Changes to a minibinder against a BirA family biotin ligase

The binder covered a patch of the target made of an exposed strand, the side of a neighbouring helix and some nearby loops, where nonpolar and aromatic side chains lay among charged ones. The target was a BirA family biotin operon repressor and biotin-[acetyl-CoA-carboxylase] ligase from Coriobacteriales, possibly just one domain of it.

Target sequence: MAIATPGGRADGASRAAGDGRADGPSRAAERVLASVTVRPDVPMQMYTCLPQVLALGLARALAAAGQDGARVAWPNAVALDGEALLRVDVRAGYDEGMFGSCDVVLLADDPRVAPGGEELAHALERASAQWEDRLRRACVVAGPLAPLLDDYFETMDAANERVEVVYPNGRVTARGVLAGLDVWGRASVRTDSGRELSISPEQASIRRERPRA

Starting binder, 64 residues: MRIFVQADPPENGTLIAEIESDDGEIVYIEVKEDIDDDDLAIFSEEQRKEIKEVLKEFLKFFLQ

Predicted complex (target, then binder):
């Protein structure tokens, strides 16, 4: 009987939790700024990239509020000057249709994060709706992120820079150049050995390479 | 009845369903091809069929 066995509790299940909070500018605790449910009328498989879609929407909201340098920190965060400040957490669900339950999480206090919770929630709704519309208008859809791929990579933090691929336990498994992103939202890292790794958000996180000793 | 699905730590690729009944009871189960009816005992036979169909689609697309 699994009725009282919480597999998804927050007892260390923070997504991409590695060192992000510990490396942030000053806050030890994360704070939810907005919560919204989105229901794009798209096939279930498209929801796998909803975090990437919404993070791009958040970056655009910061840019509209005066932070033209806002970047998406793959897969689901927004950074200024290489420091992740916002994250969108998405839980895919089903209740007579698919939905995404979304939280915008402040990772560090920074006055450049000017939009309030209501404005952030509207940004998510707008991003979801625009993405849905682009998917409907596409003649050929190679994957959920296809209609946004160029926009995402142009906005991607650390694009074409040296990065580390980091497992949830903090172990660095590869180093190389963040060379791309595919239509399923996986990051492409070209390693020092010349291999190209395709990294899913569930497998690892990516950060700028730290100086070695 | 609401079904949420969330990935566990990526090393083992485990997908966990959080299923809330209309009465607010919550069941947590691992999403896999063979789900035992005993793990969904609080749901009706019709609801268990729907849960299994939905979770099969999640398994197909959300955790590779």
């Amino acid at each position: 009987m699994a009725i009282a066995t919480p597999g998804g509790r927050a007892d260390g299940a923070s997504r991409a939790a590695g060192d992000g909070r510990a490396d942030g500018p000053s806050r030890a605790a994360e704070r939810v700024l907005a919560s919204v449910t989105v229901r794009p009328d798209v096939p279930m498989q498209m929801y796998t990239c909803l975090p990437q879609v919404l993070a791009l929407g958040l970056a655009r909201a910061l840019a509209a509020a005066g932070q033209d340098g806002a970047r998406v920190a793959w897969p689901n965060a927004v950074a200024l000057d290489g420091e992740a400040l916002l994250r969108v957490d998405v839980r895919a669900g089903y209740d007579e249709g698919m939905f995404g339950s979304c939280d915008v999480v402040l990772l560090a206090d920074d006055p450049r994060v000017a939009p309030g919770g209501e404005e952030l929630a509207h940004a998510l709704e707008r991003a979801s709706a625009q993405w849905e519309d682009r998917l409907r208008r596409a003649c050929v859809v190679a994957g959920p992120l296809a209609p946004l791929l160029d926009d995402y990579f142009e906005t991607m933090d650390a694009a074409n820079e040296r990065v580390e691929v980091v497992y949830p336990n903090g172990r660095v498994t590869a180093r190389g150049v963040l060379a791309g992103l595919d239509v399923w939202g996986r990051a492409s890292v070209r390693t020092d050995s010349g291999r190209e790794l395709s990294i899913s958000p569930e497998q690892a996180s990516i950060r700028r390479e730290r100086p070695r000793a | 009845m609401r079904i949420f699905v969330q990935a566990d730590p990526p090393e083992n690729g485990t997908l966990i369903a959080e299923i809330e009944s209309d009465d607010g009871e919550i069941v947590y189960i691992e999403v896999k091809e063979d789900i035992d009816d005993d793990d969904l005992a609080i749901f009706s036979e019709e609801q268990r069929k729907e849960i299994k169909e939905v979770l099969k689609e999640f398994l197909k697309f959300f955790l590779q």

All structures and all shifts in binding described here came from calculation, not experiment. Each mutant was made from, and compared with, the best design up to that point, called the parent.

1. Arg2→Trp was predicted to bind more weakly. In the parent, this arginine in the binder's first strand lay against target Asp95. The mutant could not be placed reliably, so its contacts were unknown. A bulky, rigid ring may have suited this polar spot less well than a flexible side chain.

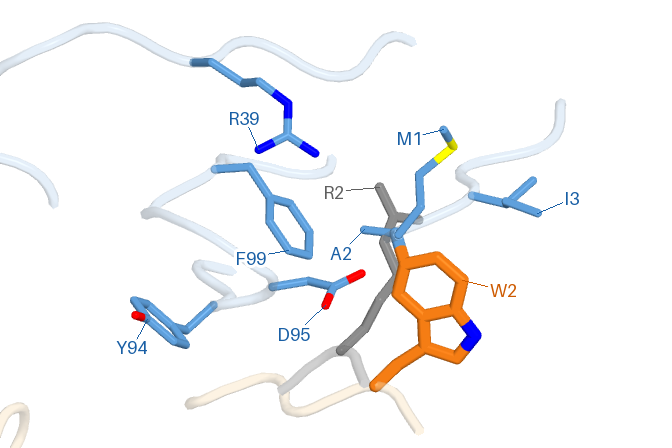
Arg2→Trp near target Tyr94, Asp95 and Phe99, with the old side chain gray, the new one orange and the target's residues blue. These views use one predicted model apiece and draw its polar contacts as dashes; a bond that most other predictions lack is treated as absent in the text.

2. Glu11→Tyr left predicted affinity about the same. The glutamate, in a binder loop, had rested on target Pro168, whereas the tyrosine only grazed it and the binder shifted. Aromatic rings often stack well on proline, but no such stack formed here. The parent was retained.

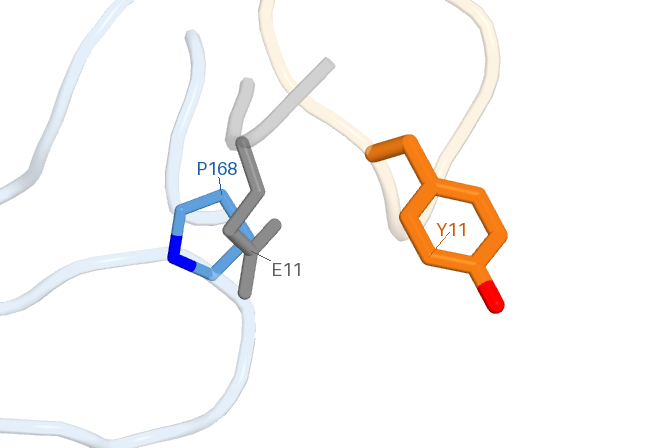
Glu11→Tyr beside target Pro168, with the old binder laid onto the new pose.

3. Phe58→His was disfavored by the calculation. From the binder's helix, the phenylalanine had pressed against target Met44, Ala92, Gly93 and Met98, a largely nonpolar surface. No trustworthy pose emerged with histidine. Its smaller, polar ring would probably have covered this surface poorly and found few hydrogen-bond partners.

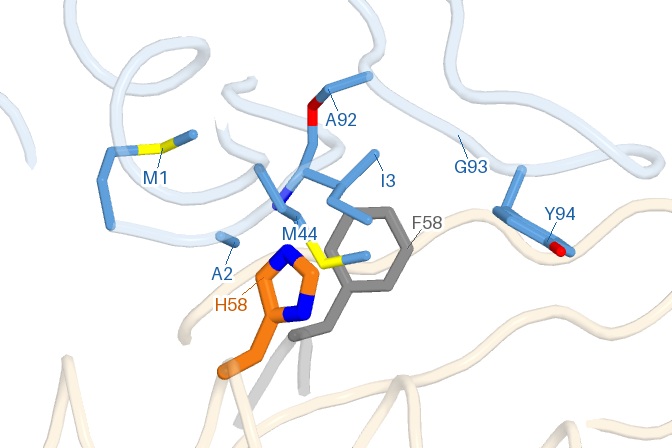
Phe58→His with target Met44, Ala92, Gly93 and Tyr94.

4. With Phe61→Leu, predicted affinity decreased. This helix residue had lain against target Gln45, and the mutant's placement was too uncertain to interpret. A flat ring may have offered the glutamine a broader surface than branched leucine could.

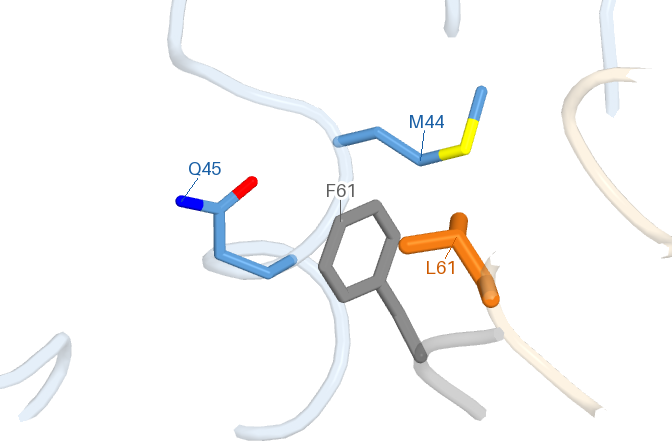
Phe61→Leu beside target Met44 and Gln45.

5. Ile42→Trp made little difference to predicted binding. Neither side chain at this loop position touched the target consistently, so the larger ring added no dependable interface. The binder moved, and its Phe62 lost contact with target Met44. The starting design remained the parent.

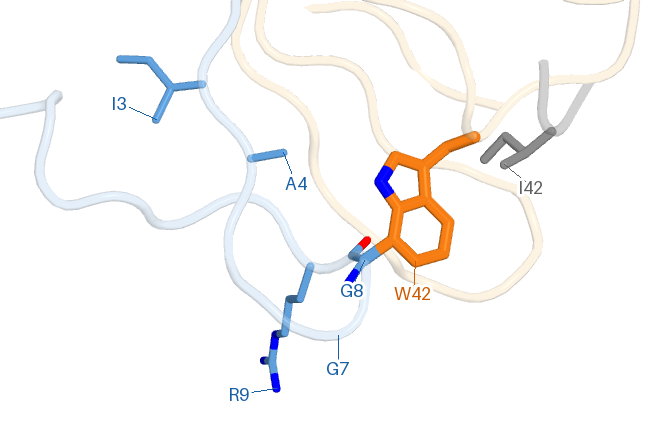
Ile42→Trp near target Ile3, Ala4 and Arg9.

6. Phe4→Leu and Val54→Leu, made together, were predicted to bind far more tightly. Both positions kept their partners: Leu4, in the first strand, lay on target Arg91 and Phe99, and Leu54, in the helix, on target Tyr94. As the binder shifted, its Gln6 met target Arg91, while its Glu18 lost a salt bridge to that arginine. A smaller side chain on the strand and a longer one on the helix may have seated the binder better, and leucine also suits helices better than valine does. Neither change could be credited alone. This mutant became the parent.

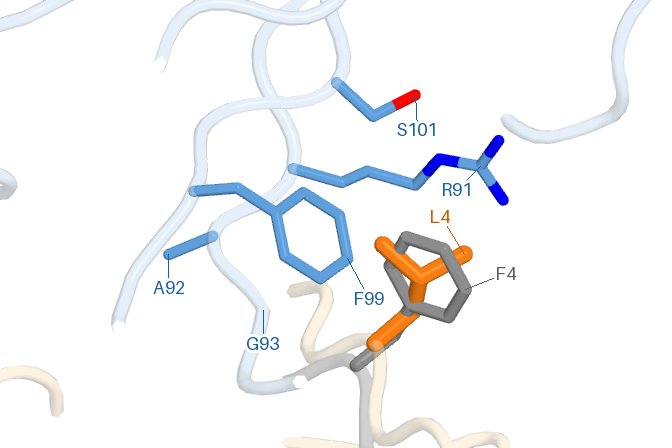
Phe4→Leu among target Arg91, Ala92, Gly93, Phe99 and Ser101.

7. Glu11→Gln was neither favored nor disfavored by the calculation. The loop residue gave up its contact with target Pro168, and the salt bridge from binder Glu18 to target Arg91 returned. Together with the tyrosine result, this suggested that position 11 depended little on its charge at this stage. The change was not kept.

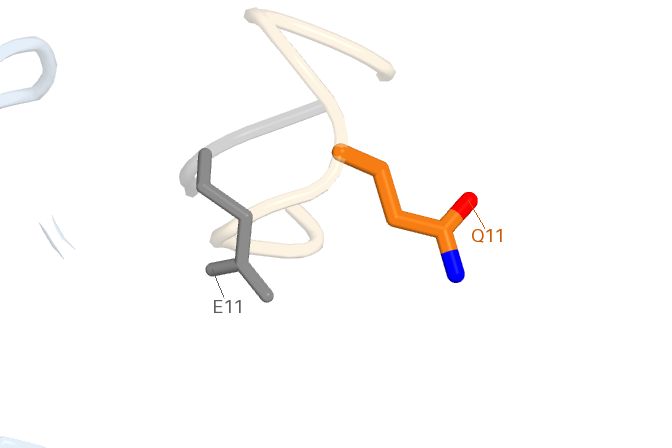
Glu11→Gln, with the old binder laid onto the new pose and no target residue close enough to be drawn.

8. Phe58→Leu was predicted to impair binding severely. In this parent the ring touched target Tyr94 as well as Met44, Ala92, Gly93 and Met98; with leucine, the model found no reliable arrangement. Since both polar histidine and nonpolar leucine had fared poorly, the site seemed to need a ring that was both broad and nonpolar. Target Gly93, lacking a side chain, plausibly left room for one to lie flat.

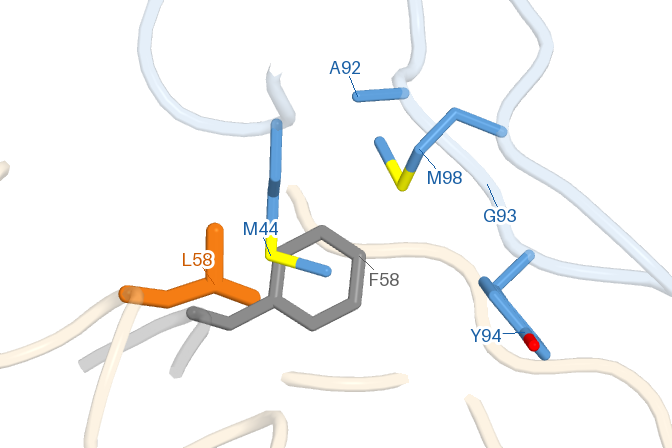
Phe58→Leu with target Met44, Ala92, Gly93, Tyr94 and Met98.

9. For Phe62→Tyr, predicted affinity was much lower. The phenylalanine, near the end of the binder's helix, had nestled among target Met44, Tyr47, Thr48 and Ala92. Tyrosine hydrogen-bonded to the Tyr47 backbone and still touched Thr48, but lost Met44 and Ala92 as the binder shifted. Binder Glu18 regained its salt bridge to target Arg91. Accommodating the hydroxyl apparently cost more in nonpolar packing than these polar contacts repaid.

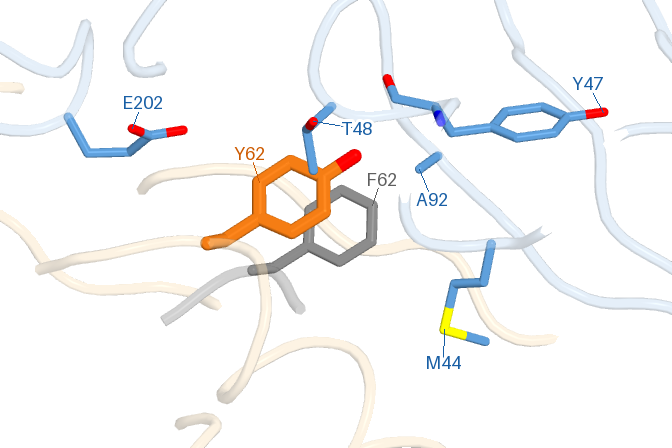
Phe62→Tyr among target Met44, Tyr47, Thr48 and Ala92.

10. Pro10→Gly increased predicted affinity. The proline had only brushed target Glu202, and the glycine made no persistent contact, so direct interactions did not explain the gain. Glycine allows backbone angles that proline forbids, which may have let the loop relax as the binder changed position. The change was carried forward into the new parent.

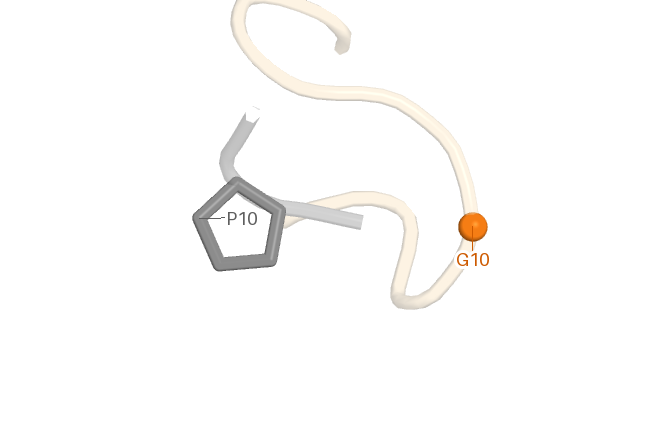
Pro10→Gly, with the old binder laid onto the new pose and no target residue near enough to be shown.

11. Met1→Lys was predicted to bind more weakly. Both side chains at the binder's first position barely reached target Tyr94 and Asp95, and the lysine formed no salt bridge with the aspartate. The binder shifted, but the contacts offered no clear reason for the loss.

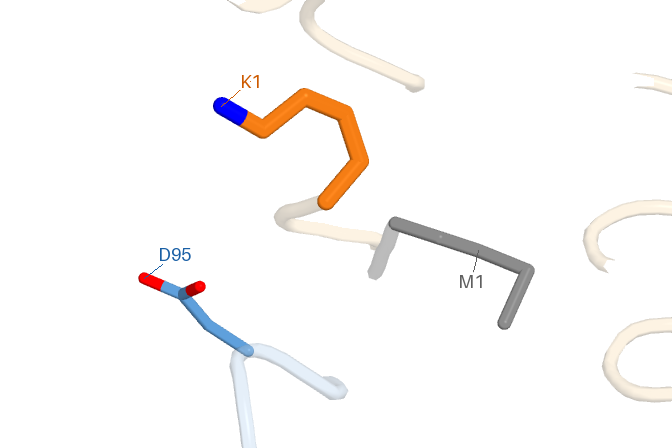
Met1→Lys beside target Asp95.

12. With Leu4→Phe and Val5→Pro together, predicted affinity fell sharply. The restored phenylalanine touched target Gly93 in addition to Arg91 and Phe99. Val5 had made a backbone hydrogen bond with target Ala92, whereas proline, which has no amide hydrogen, merely skimmed Ala92 and Gly93. In the shifted pose, binder Phe58 lost those same residues and binder Gln6 left Arg91. New contacts from binder Ile3 to Tyr94, Leu54 to Met44 and Glu18 to Arg91 did not compensate. Broken strand pairing was a plausible cause, although the two changes were not separated.

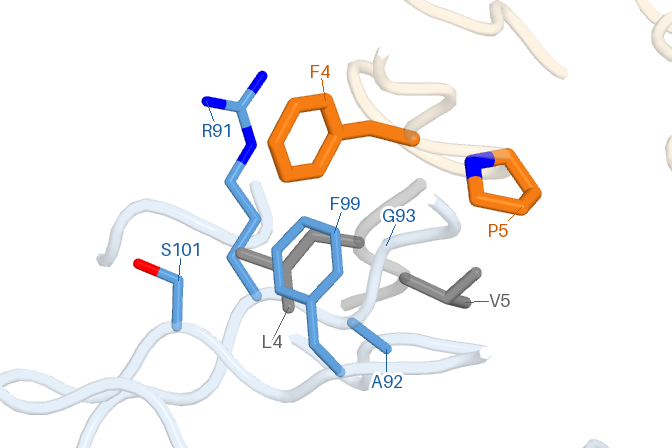
Leu4→Phe and Val5→Pro with target Arg91, Ala92, Gly93, Phe99 and Ser101.

13. Tyr28→Phe left predicted affinity essentially unchanged. In the binder's third strand, the tyrosine had touched target Ala4. Without the hydroxyl, the ring had no lasting contact and the binder moved. This touch near the target's N terminus seemed dispensable, and the parent stayed as it was.

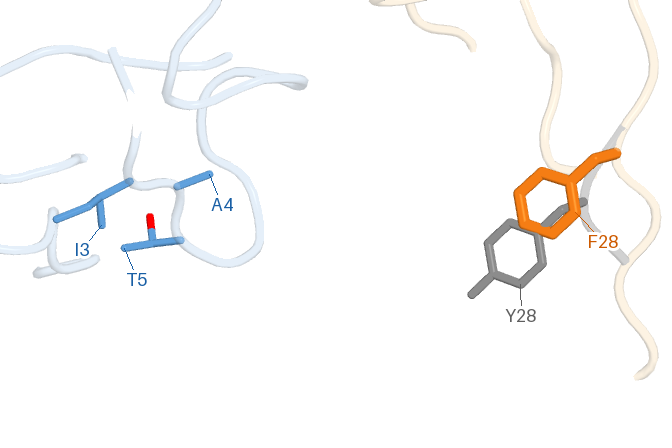
Tyr28→Phe near target Ile3, Ala4 and Thr5.

14. Phe61→Leu, now made in the current parent, was strongly disfavored by the calculation. Leucine reached target Met44 and Gln45, just as phenylalanine had, but the binder shifted and its neighbouring Phe62 lost Met44. Keeping the same partners was therefore not enough. Both tests at position 61 fitted the idea that the ring supplied a broader surface, and it may also have helped hold the helix in place.

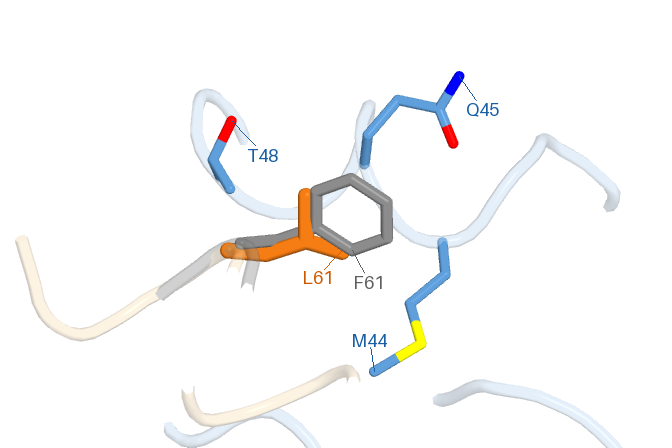
Phe61→Leu with target Met44, Gln45 and Thr48.

15. Gly13→Pro was predicted to improve binding. The glycine had no regular partner, whereas the proline rested against target Glu202. The binder shifted, bringing its Pro9 onto target Pro168 and Glu202, and its Val5 into packing contact with target Ala92. Proline probably supplied some surface while stiffening the loop in a useful shape. This mutant became the parent.

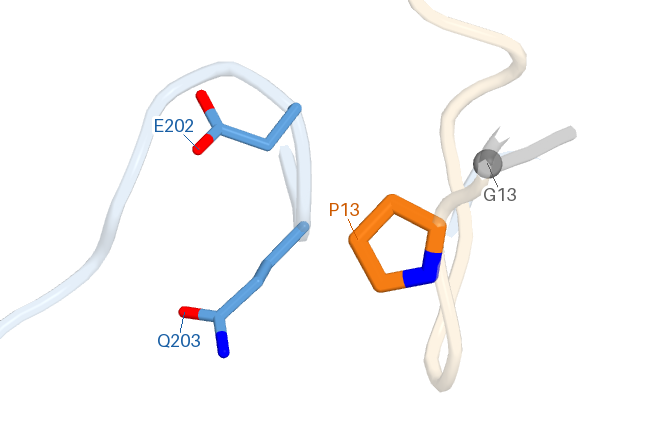
Gly13→Pro beside target Glu202 and Gln203.

16. With Arg2→Glu, predicted affinity held roughly steady. Like the arginine, the glutamate lay against target Asp95 and Phe99, although it put a negative charge close to the aspartate. Positive charge thus seemed unnecessary here, and the earlier loss with tryptophan more likely reflected bulk or shape. The parent kept its arginine.

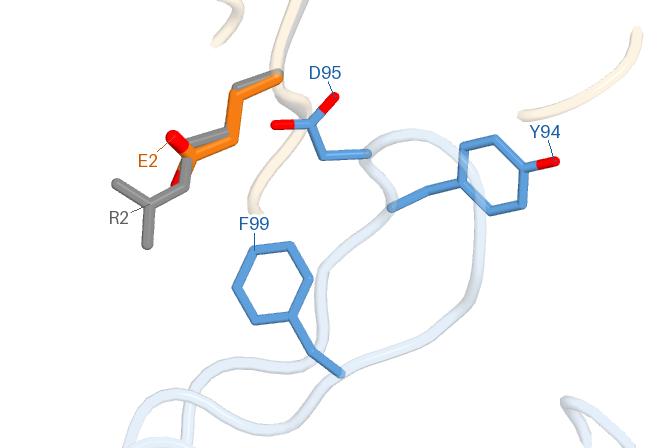
Arg2→Glu with target Tyr94, Asp95 and Phe99.

The best design was mutant 15, which carried Phe4→Leu, Pro10→Gly, Gly13→Pro and Val54→Leu. It was predicted to bind far more tightly than the starting design, and its interface was modelled with confidence.

Final binder: MRILVQADPGENPTLIAEIESDDGEIVYIEVKEDIDDDDLAIFSEEQRKEIKELLKEFLKFFLQ

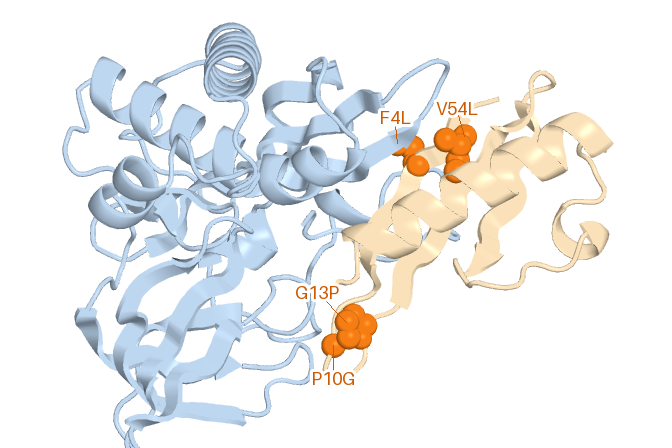
The whole final complex, with the target pale blue, the binder pale orange and the side chains that differ from the start as orange spheres.

On this target, the predictions favored a paired strand flanked by aromatic packing. Binder Ile3 and Val5 made backbone hydrogen bonds to target Tyr94 and Ala92, which argued for strand-forming residues there and against proline. On the helix, phenylalanine was preferred at position 58 over target Met44 and the Ala92 to Tyr94 stretch, at 61 against Met44 and Gln45, and at 62 among Met44, Tyr47, Thr48 and Ala92. Every smaller or more polar replacement tried at these positions lowered predicted affinity. Leucines at 4 and 54, facing target Arg91, Phe99 and Tyr94, were favored as a pair.

In the loop, the calculation favored flexible glycine at 10 and rigid proline at 13. In the final model, both met target Glu202, Gly10 through a backbone hydrogen bond. Binder Glu11 and Glu18 formed salt bridges to target Arg171 and Arg91, but the Glu18 bridge had come and gone without tracking the outcomes, and Glu11 was never varied in this last pose. Positions 28 and 42 tolerated the changes tried, and position 2 accepted either charge, while tryptophan at 2 and lysine at 1 were disfavored. Above all, the predictions advised against giving up strand pairing or phenylalanine packing for an extra polar contact.